# Mutating a nanobody against a Thermomonosporaceae metalloprotease

The target is a metalloprotease from Thermomonosporaceae, or possibly one domain of it: MTQDYGPLDPLYEAVRARAPQVEAARVHCGLTTEAERNEPMQYVRVSYRTNGPRRVVWDTSLGAYRWDSGPHSGVQLGPDADVAAVRIAHALGASFAPAPAAE

The binder starts as this nanobody, numbered sequentially and not by an antibody scheme: QVQLVESGGGLVQAGDSLRLSCAASGLISSIDYMGWFRQAPGREREFVASISWAGGKTYGTDSVKGRFAISRDNAKNTMYLQMNSLKPEDTAVYYCAAMRLRGLLEVEWYWGQGTQVTVSS

Predicted starting complex, target first:
């Protein structure tokens, strides 16, 4: 993977660790026609059962993750990837794992 | 119910250092993150740096990494932004901000009035 996802990499890893039931993928969609697609260049796509898919982006103007689609579009998720992952799981109705041991 | 007051801005020359302060009052125990934003004339406000209130973990944009350091003083309920090696492109109004995560799906933002930083070449 040669693309730099910036803050979306920690979010993707946090969702995998904290919300294993959530289907997550990093998406890079702005390489050829981003202006015509009406989508952000990069995001994490998340879904669980019938909820989703939905987009989560890093909002550089606010320094935080944010919903970019779905019923909570525009809602901020905070700057911490682990906290955001838990909030994503909750929004999708998924269970979430305890925080990894901190050391 | 959080009030934020910035101080420490001013006119300096490129290469100088400056320390901004943000004094917080009110229901500050409910704050999850505090941070600094800046807005240059004709540009959108941009994130500079933030710090988690409980854990002290810091977050910063690439353009200031290594030059600016955010910190807090728990006894004074004050957040600082130490700005070193200032450049003319750092010229902006700097805003202190606080974020409270409300419930599971919302955030609440509190903003200061801003302090001007001008860096001459």
């Amino acid at each position: 993977m040669t693309q730099d996802y910036g803050p979306l990499d920690p979010l993707y890893e946090a969702v995998r660790a904290r919300a294993p039931q959530v289907e997550a993928a990093r998406v890079h969609c702005g390489l050829t026609t981003e202006a015509e697609r009406n989508e952000p260049m990069q995001y994490v796509r998340v879904s669980y059962r019938t909820n989703g898919p939905r987009r989560v982006v890093w909002d550089t103007s606010l320094g935080a993750y944010r919903w970019d689609s779905g019923p909570h579009s525009g809602v901020q998720l905070g700057p911490d990837a682990d906290v955001a992952a838990v909030r994503i799981a909750h929004a999708l109705g998924a269970s979430f794992a305890p925080a990894p041991a901190a050391e | 119910q959080v009030q934020l007051v910035e101080s420490g801005g001013g006119l300096v020359q490129a290469g100088d250092s400056l320390r901004l302060s943000c004094a917080a009052s009110g229901l500050i125990s409910s704050i999850d993150y505090m941070g600094w934003f800046r807005q240059a004339p004709g540009r959108e406000r941009e994130f500079v740096a933030s710090i988690s209130w409980a854990g002290g973990k810091t977050y910063g944009t690439d353009s200031v990494k290594g030059r600016f350091a955010i910190s807090r003083d728990n006894a004074k309920n004050t957040m600082y932004l130490q700005m070193n090696s200032l450049k003319p492109e750092d010229t902006a109004v700097y805003y202190c901000a606080a974020m409270r995560l409300r419930g599971l799906l919302e955030v609440e933002w509190y903003w200061g009035q801003g302090t001007q930083v001008t860096v001459s070449s």

Nothing here has been tested at the bench, so every structure and every change in binding is a model's prediction.

## Round 1: Leu101 to Ile, Leu105 to Tyr

Both leucines belong to the binder's CDR3. Leu101 lies against the target's Arg87, on a helix, and Leu105 against its His72, in a loop.

The pair is expected to reduce affinity, so the starting sequence remains the working design. The model cannot place the variant with confidence, leaving no new contacts to read. Isoleucine branches closer to the backbone and tyrosine is bulkier, but we can't tell which change matters.

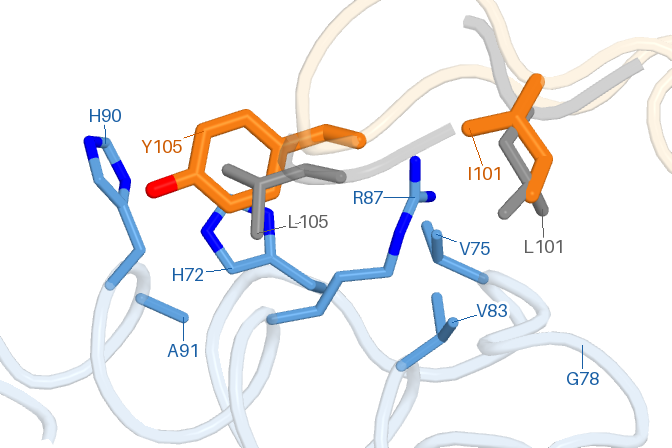
Leu101 to Ile and Leu105 to Tyr near the target's Arg87, His72 and His90, with old side chains gray, new ones orange and target residues blue. These views use one predicted model apiece and draw its polar contacts as dashes; the discussion ignores those that don't recur across predictions.

## Round 2: Ser50 to Ala, Leu105 to His

Ser50, in the binder's CDR2, only grazes the target's Pro79, while Leu105 rests on the target's His72.

Predicted binding is weaker, and neither mutation is kept. Again there is no dependable model of the complex. The cost could come from removing the serine hydroxyl, from putting a more polar group at 105, or from both.

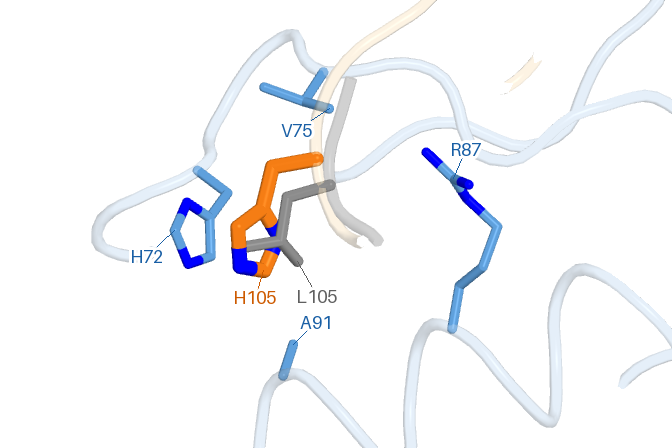
Leu105 to His, with the target's His72, Val75, Arg87 and Ala91.

## Round 3: Leu104 to Trp, Leu105 to Trp

These neighbors in CDR3 each meet a target histidine, Leu104 touching His90 and Leu105 touching His72.

The result is a large predicted gain, and the double tryptophan becomes the working design. Trp104 spreads over the target's Val86, Arg87 and His90, and makes a backbone hydrogen bond with Arg87. Trp105 keeps His72 and reaches His90 and Ala91, although the binder's Trp109 slips off the target's Leu62. Broad rings probably cover this face of the helix more fully than leucines can, but the credit belongs to the pair.

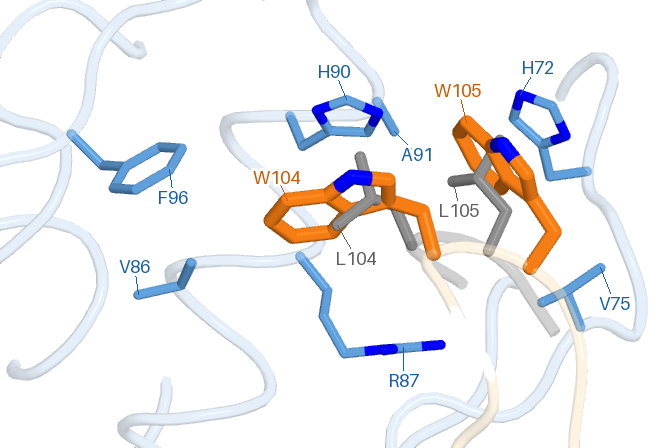
Leu104 to Trp and Leu105 to Trp beside the target's His72, Val86, Arg87, His90 and Ala91.

## Round 4: Trp105 to Tyr

The binder's Trp105 spans the target's His72, His90 and Ala91.

Tyrosine here is predicted to boost binding and is carried forward. It gives up Ala91, stays against both histidines and adds a hydrogen bond to His90. An aromatic ring with a polar tip seems well matched to histidines, which offer both a flat face and hydrogen-bonding nitrogens. Tyr105 was also part of the losing pair in round 1, which hints that the trouble there was Ile101, or that tyrosine needs Trp104 beside it.

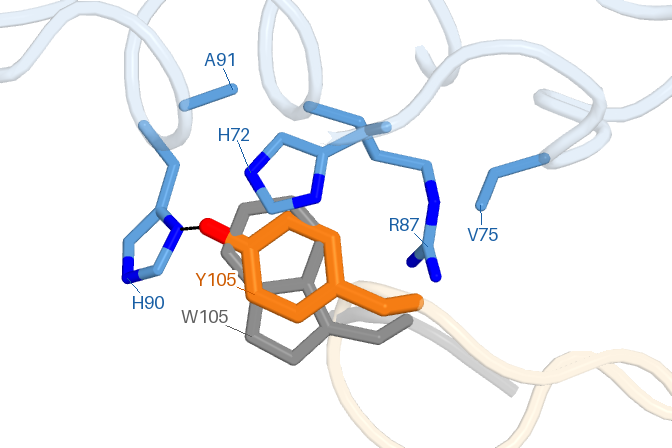
Trp105 to Tyr, with the target's His72, His90 and Ala91.

## Round 5: Leu101 to Gly

This mutation removes the CDR3 side chain that leans on the target's Arg87.

Affinity is expected to fall sharply, so Leu101 stays. No convincing bound arrangement emerges. Leucine probably supplies nonpolar cover for the aliphatic stem of the arginine, whereas glycine leaves a gap and may also loosen the loop.

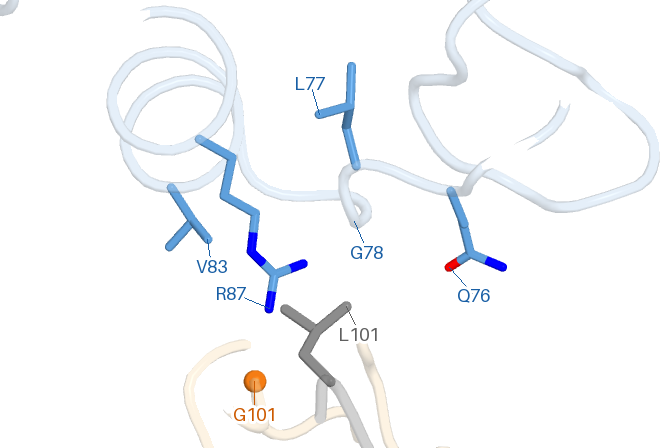
Leu101 to Gly among the target's Gln76, Leu77, Val83 and Arg87.

## Round 6: Val107 to Ile

Val107, further along the binder's CDR3, sits against Gln76 in a target loop.

The extra carbon brings a predicted loss, and valine is retained. Ile107 still touches Gln76, but its neighbors adjust. The binder's Met99 picks up the target's Pro79 and Tyr105 picks up Val75, while Leu101 loses Arg87. The larger side chain may nudge the loop enough to trade a valuable contact for lesser ones.

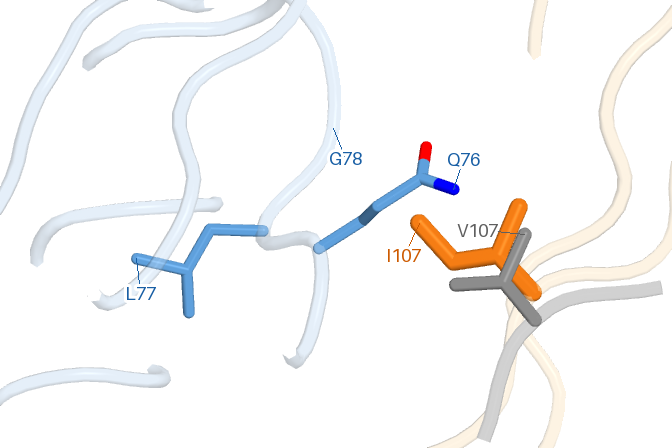
Val107 to Ile next to the target's Gln76, Leu77 and Gly78.

## Round 7: Tyr33 to Phe, Gly103 to Pro

Tyr33, in the binder's CDR1, lies over the target's Pro79 and Asp80. Gly103, in CDR3, makes a backbone hydrogen bond with the target's Arg87.

Together these mutations are predicted to diminish binding greatly, and both are dropped. The variant has no reliable placement. Proline restricts the backbone and lacks an amide hydrogen, so it could distort the loop at Arg87, but the missing tyrosine hydroxyl may also contribute.

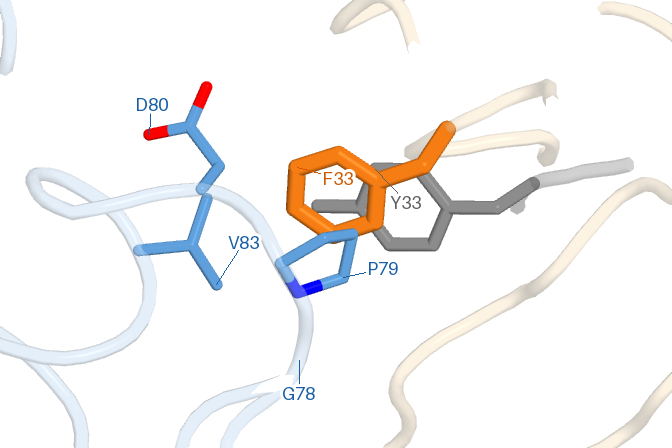
Tyr33 to Phe, with the target's Gly78, Pro79, Asp80 and Val83.

## Round 8: Trp104 to Arg

In the working design, the binder's Trp104 covers the target's Val86, Arg87, His90 and Phe96. It also has a backbone hydrogen bond with Arg87 and a hydrogen bond to His90.

Predicted binding is much weaker with arginine, so the tryptophan stays. The model finds no trustworthy complex. A flexible, charged chain is probably a poor substitute for an indole on this patch, particularly with the target's own Arg87 close enough to repel it.

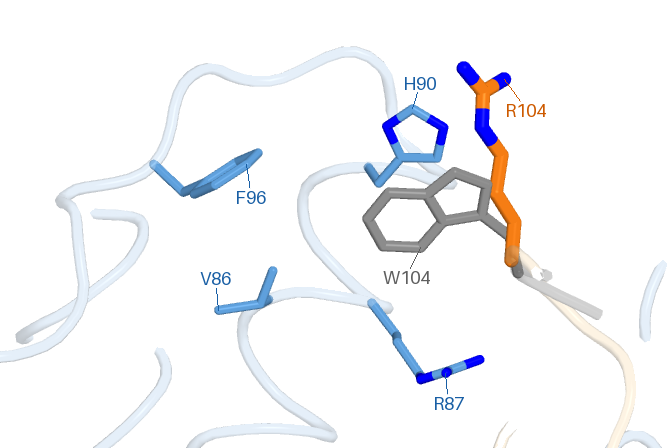
Trp104 to Arg facing the target's Val86, Arg87, His90 and Phe96.

## Round 9: Leu101 to Lys

The binder's Leu101, which contacts the target's Arg87, is exchanged for a longer, positively charged residue.

This is a large predicted loss, and the working design is unchanged. The docking is too uncertain to inspect. Like charges may repel, but glycine fared badly without any charge, so losing leucine's nonpolar shape is the simpler explanation.

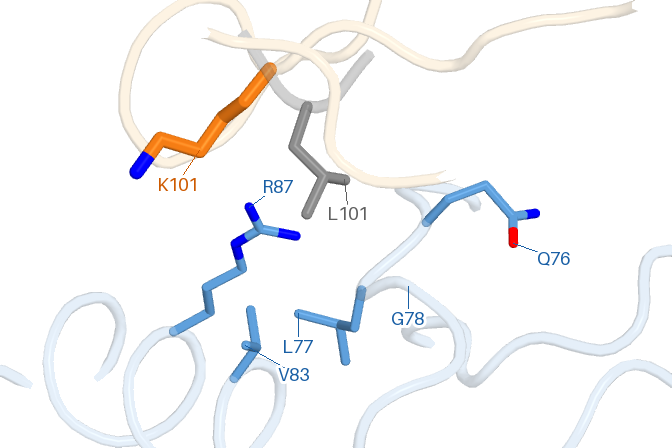
Leu101 to Lys, with the target's Gln76, Leu77, Val83 and Arg87.

## Round 10: Gly103 to Met, Tyr105 to Phe

The binder's Gly103 holds the target's Arg87 through a backbone hydrogen bond. Tyr105 touches the target's His72 and His90 and is hydrogen-bonded to the latter.

The combination is expected to reduce affinity and is set aside. Met103 preserves the backbone bond without adding a contact. Phe105 keeps both histidines and reaches Ala91, but cannot hydrogen-bond to His90. That fits a useful role for the tyrosine hydroxyl, though methionine may carry its own cost.

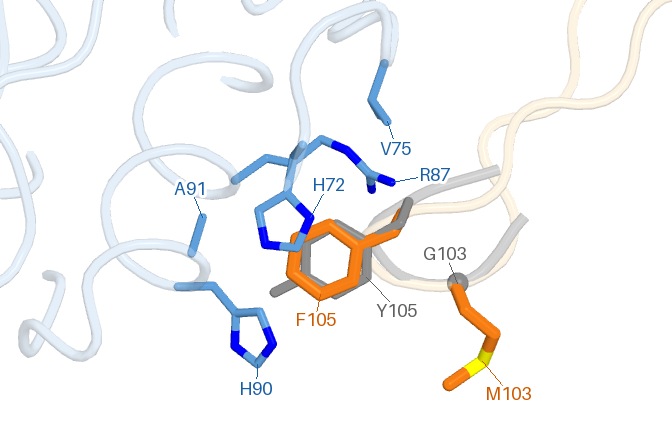
Gly103 to Met and Tyr105 to Phe near the target's His72, Arg87, His90 and Ala91.

## Round 11: Tyr33 to Leu, Gly55 to Thr

The binder's Tyr33 rests on the target's Pro79 and Asp80, whereas Gly55, in CDR2, has no consistent partner on the target.

These mutations are expected to enhance affinity, and both enter the working design. The nanobody shifts on its target. Leu33 now bridges the target's Leu62 and Pro79, and Thr55 hydrogen-bonds to Asp80. The binder's Ser50 gains a hydrogen bond to the Leu62 backbone, Ser52 meets Pro79, and framework Phe47 trades the target's Gly63 for Ser61. In exchange, the binder's Phe37 leaves Leu62 and its Lys57 loses a salt bridge with Asp80.

A smaller hydrophobic residue at 33 may let this side settle differently while threonine offers Asp80 a new partner, but the two effects cannot be separated.

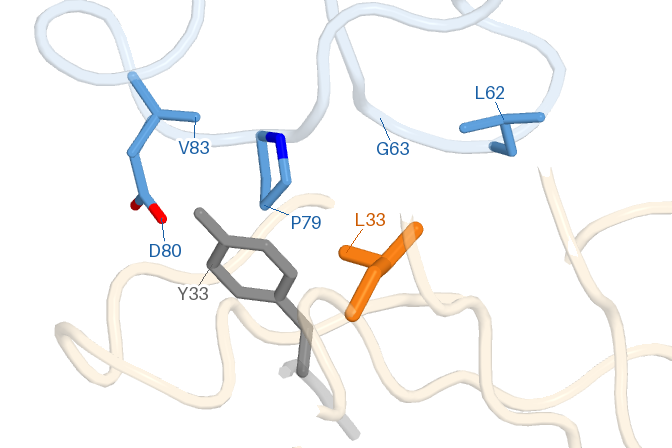
Tyr33 to Leu, with the target's Leu62, Gly63, Pro79 and Asp80.

## Round 12: Asp32 to Ser, Leu101 to Lys

Asp32, in the binder's CDR1, just brushes the target's Pro79. In the shifted complex, Leu101 nestles against the target's Gln76, Leu77 and Arg87.

Binding is predicted to drop steeply, and neither change is kept. No well-defined complex results. Lys101 was already very costly on its own and could account for this, so we learn little about Ser32.

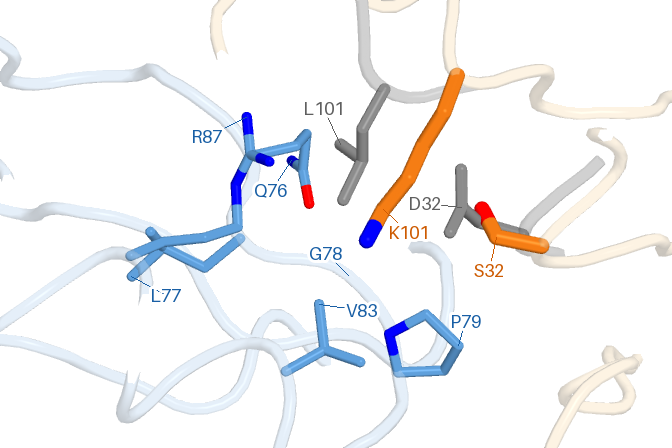
Asp32 to Ser and Leu101 to Lys, overlaid on the earlier design's pose, with the target's Gln76, Leu77, Pro79 and Arg87.

## Round 13: Leu101 to Asn

Asparagine puts a neutral amide of roughly leucine's shape where the binder's Leu101 meets the target's Gln76, Leu77 and Arg87.

The predicted loss is large, and leucine remains. The model is again unsure how the proteins meet. Since a similar outline without charge is not enough, the site probably needs hydrophobic character.

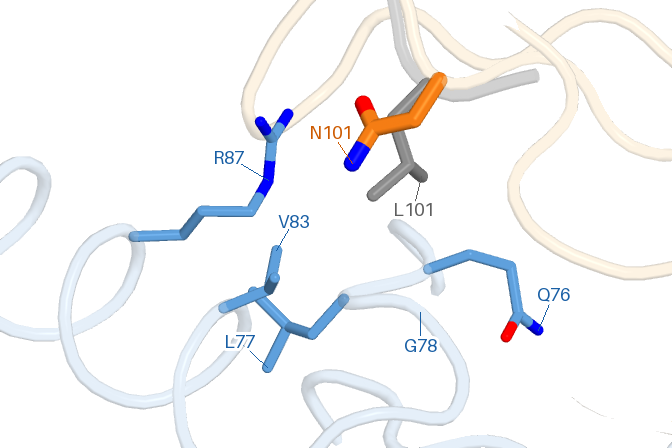
Leu101 to Asn, superimposed on the earlier design's pose, beside the target's Gln76, Leu77 and Arg87.

## Round 14: Tyr59 to Gln, Leu101 to Gln

Tyr59, in the binder's CDR2, now lies against the target's Trp58, Thr60 and Gly63. Leu101 occupies its site by the target's Gln76, Leu77 and Arg87.

The two glutamines are expected to reduce affinity severely and are discarded. There is no credible placement to examine. A polar residue at 101 may be sufficient reason, so this round does not establish how much the Tyr59 ring contributes.

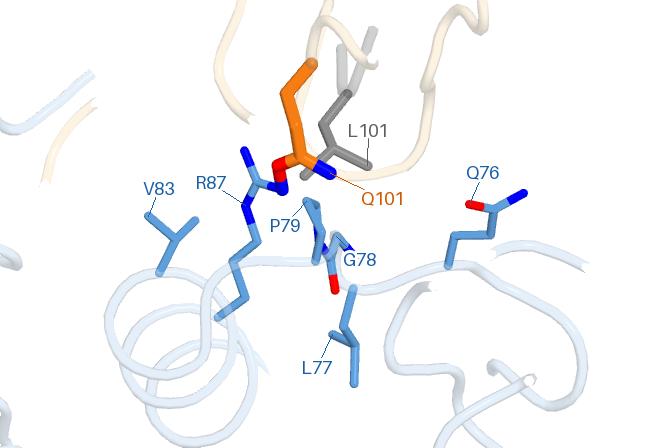
Leu101 to Gln, with the target's Gln76, Leu77, Pro79 and Arg87.

## Round 15: Leu101 to Asn, Tyr105 to Gly

Both positions are in the binder's CDR3, Leu101 contacting the target's Gln76, Leu77 and Arg87, and Tyr105 its His72 and His90.

Predicted binding is far weaker, leaving the working design as it was. The variant cannot be positioned reliably. Removing the ring at 105 plausibly hurts, but Asn101 alone already gives a large predicted loss.

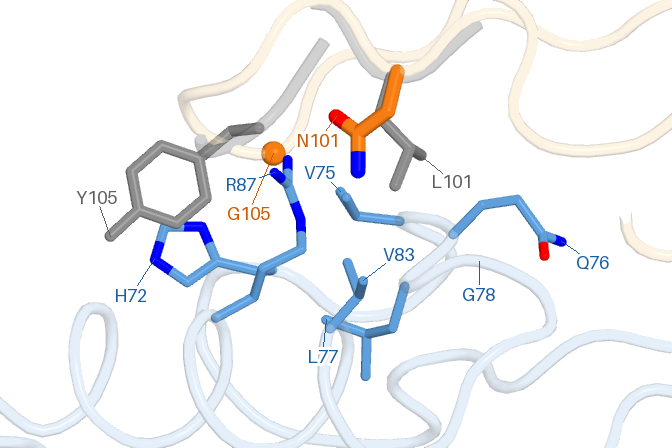
Leu101 to Asn and Tyr105 to Gly, laid over the earlier design's pose, with the target's His72, Gln76, Leu77 and Arg87.

## Round 16: Tyr105 to Arg

This time only the binder's Tyr105 changes, at its seat against the target's His72 and His90.

Arginine is predicted to diminish binding substantially, so tyrosine is retained. The complex is too uncertain to show new contacts. Arginine can donate hydrogen bonds, but its charge and flexibility probably suit these histidines less well than a neutral ring does.

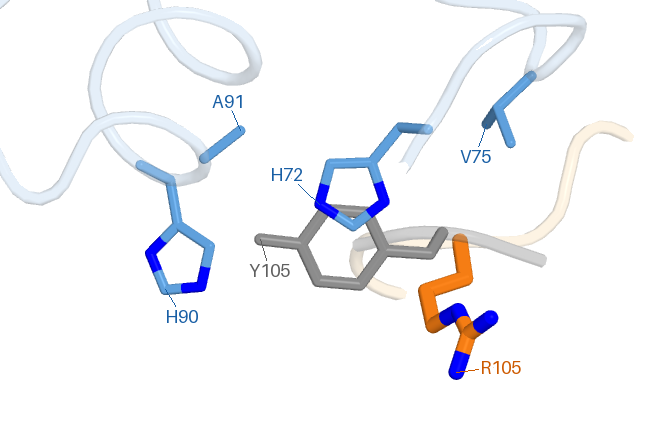
Tyr105 to Arg near the target's His72, Val75, His90 and Ala91.

## Round 17: Thr55 to Leu, Gly103 to Met

The binder's Thr55 hydrogen-bonds to the target's Asp80, and Gly103 has its backbone bond with the target's Arg87.

A large predicted loss follows, and both mutations are rejected. The model settles on no clear arrangement. Leucine puts a greasy side chain beside a carboxylate and cannot replace threonine's hydroxyl. Met103 also featured in the predicted loss of round 10, however, so either could be responsible.

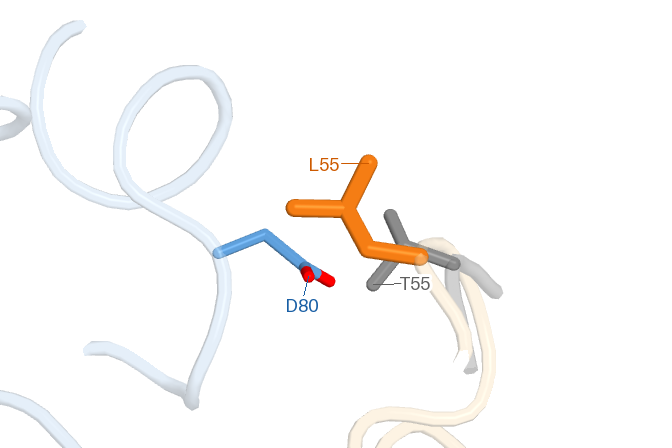
Thr55 to Leu, overlaid on the earlier design's pose, with the target's Asp80.

## The final design

The best design overall is the one from round 11: QVQLVESGGGLVQAGDSLRLSCAASGLISSIDLMGWFRQAPGREREFVASISWATGKTYGTDSVKGRFAISRDNAKNTMYLQMNSLKPEDTAVYYCAAMRLRGWYEVEWYWGQGTQVTVSS

It combines Tyr33 to Leu, Gly55 to Thr, Leu104 to Trp and Leu105 to Tyr. Its predicted binding is far stronger than that of the starting nanobody, and its interface is modelled with confidence.

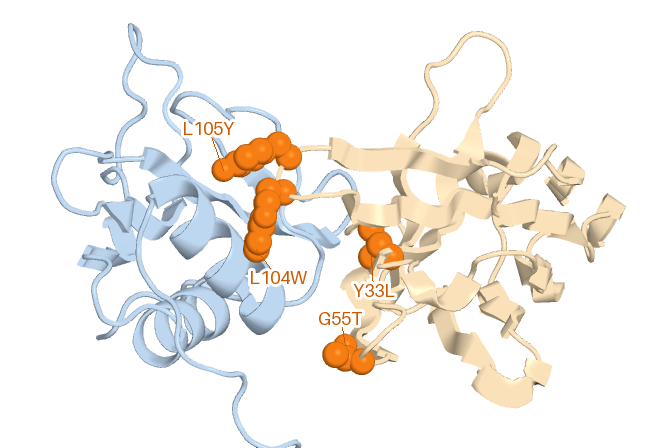
The whole final complex, with the target pale blue, the binder pale orange and the side chains that differ from the start as orange spheres.

## What this target wants from a binder

The predictions favor a CDR3 that brings hydrophobic and aromatic side chains to the target's Arg87–His90 helix and the loop beside it. Binder position 101 is best left as leucine against the target's Gln76, Leu77 and Arg87. Position 104 favors tryptophan over Val86, Arg87 and His90. Position 105 favors tyrosine against His72 and His90, although its hydrogen bond to His90 is not seen in the final model. Valine is preferred to isoleucine at 107, by Gln76. Glycine is the safest choice at 103, though it was never replaced alone.

On the other side of the interface, the predictions favor Leu33 and Thr55 together. The leucine contacts the target's Leu62 and Pro79, while the threonine joins the binder's Ser52 in hydrogen bonding to Asp80. The binder's Phe47, Ser50, Tyr59 and Trp109 complete the contact around the target's Leu62 and Gly63, with their individual contributions untested.

The clearest things to avoid, on these predictions, are glycine or a polar side chain at 101, and positive charge at 101, 104 or 105.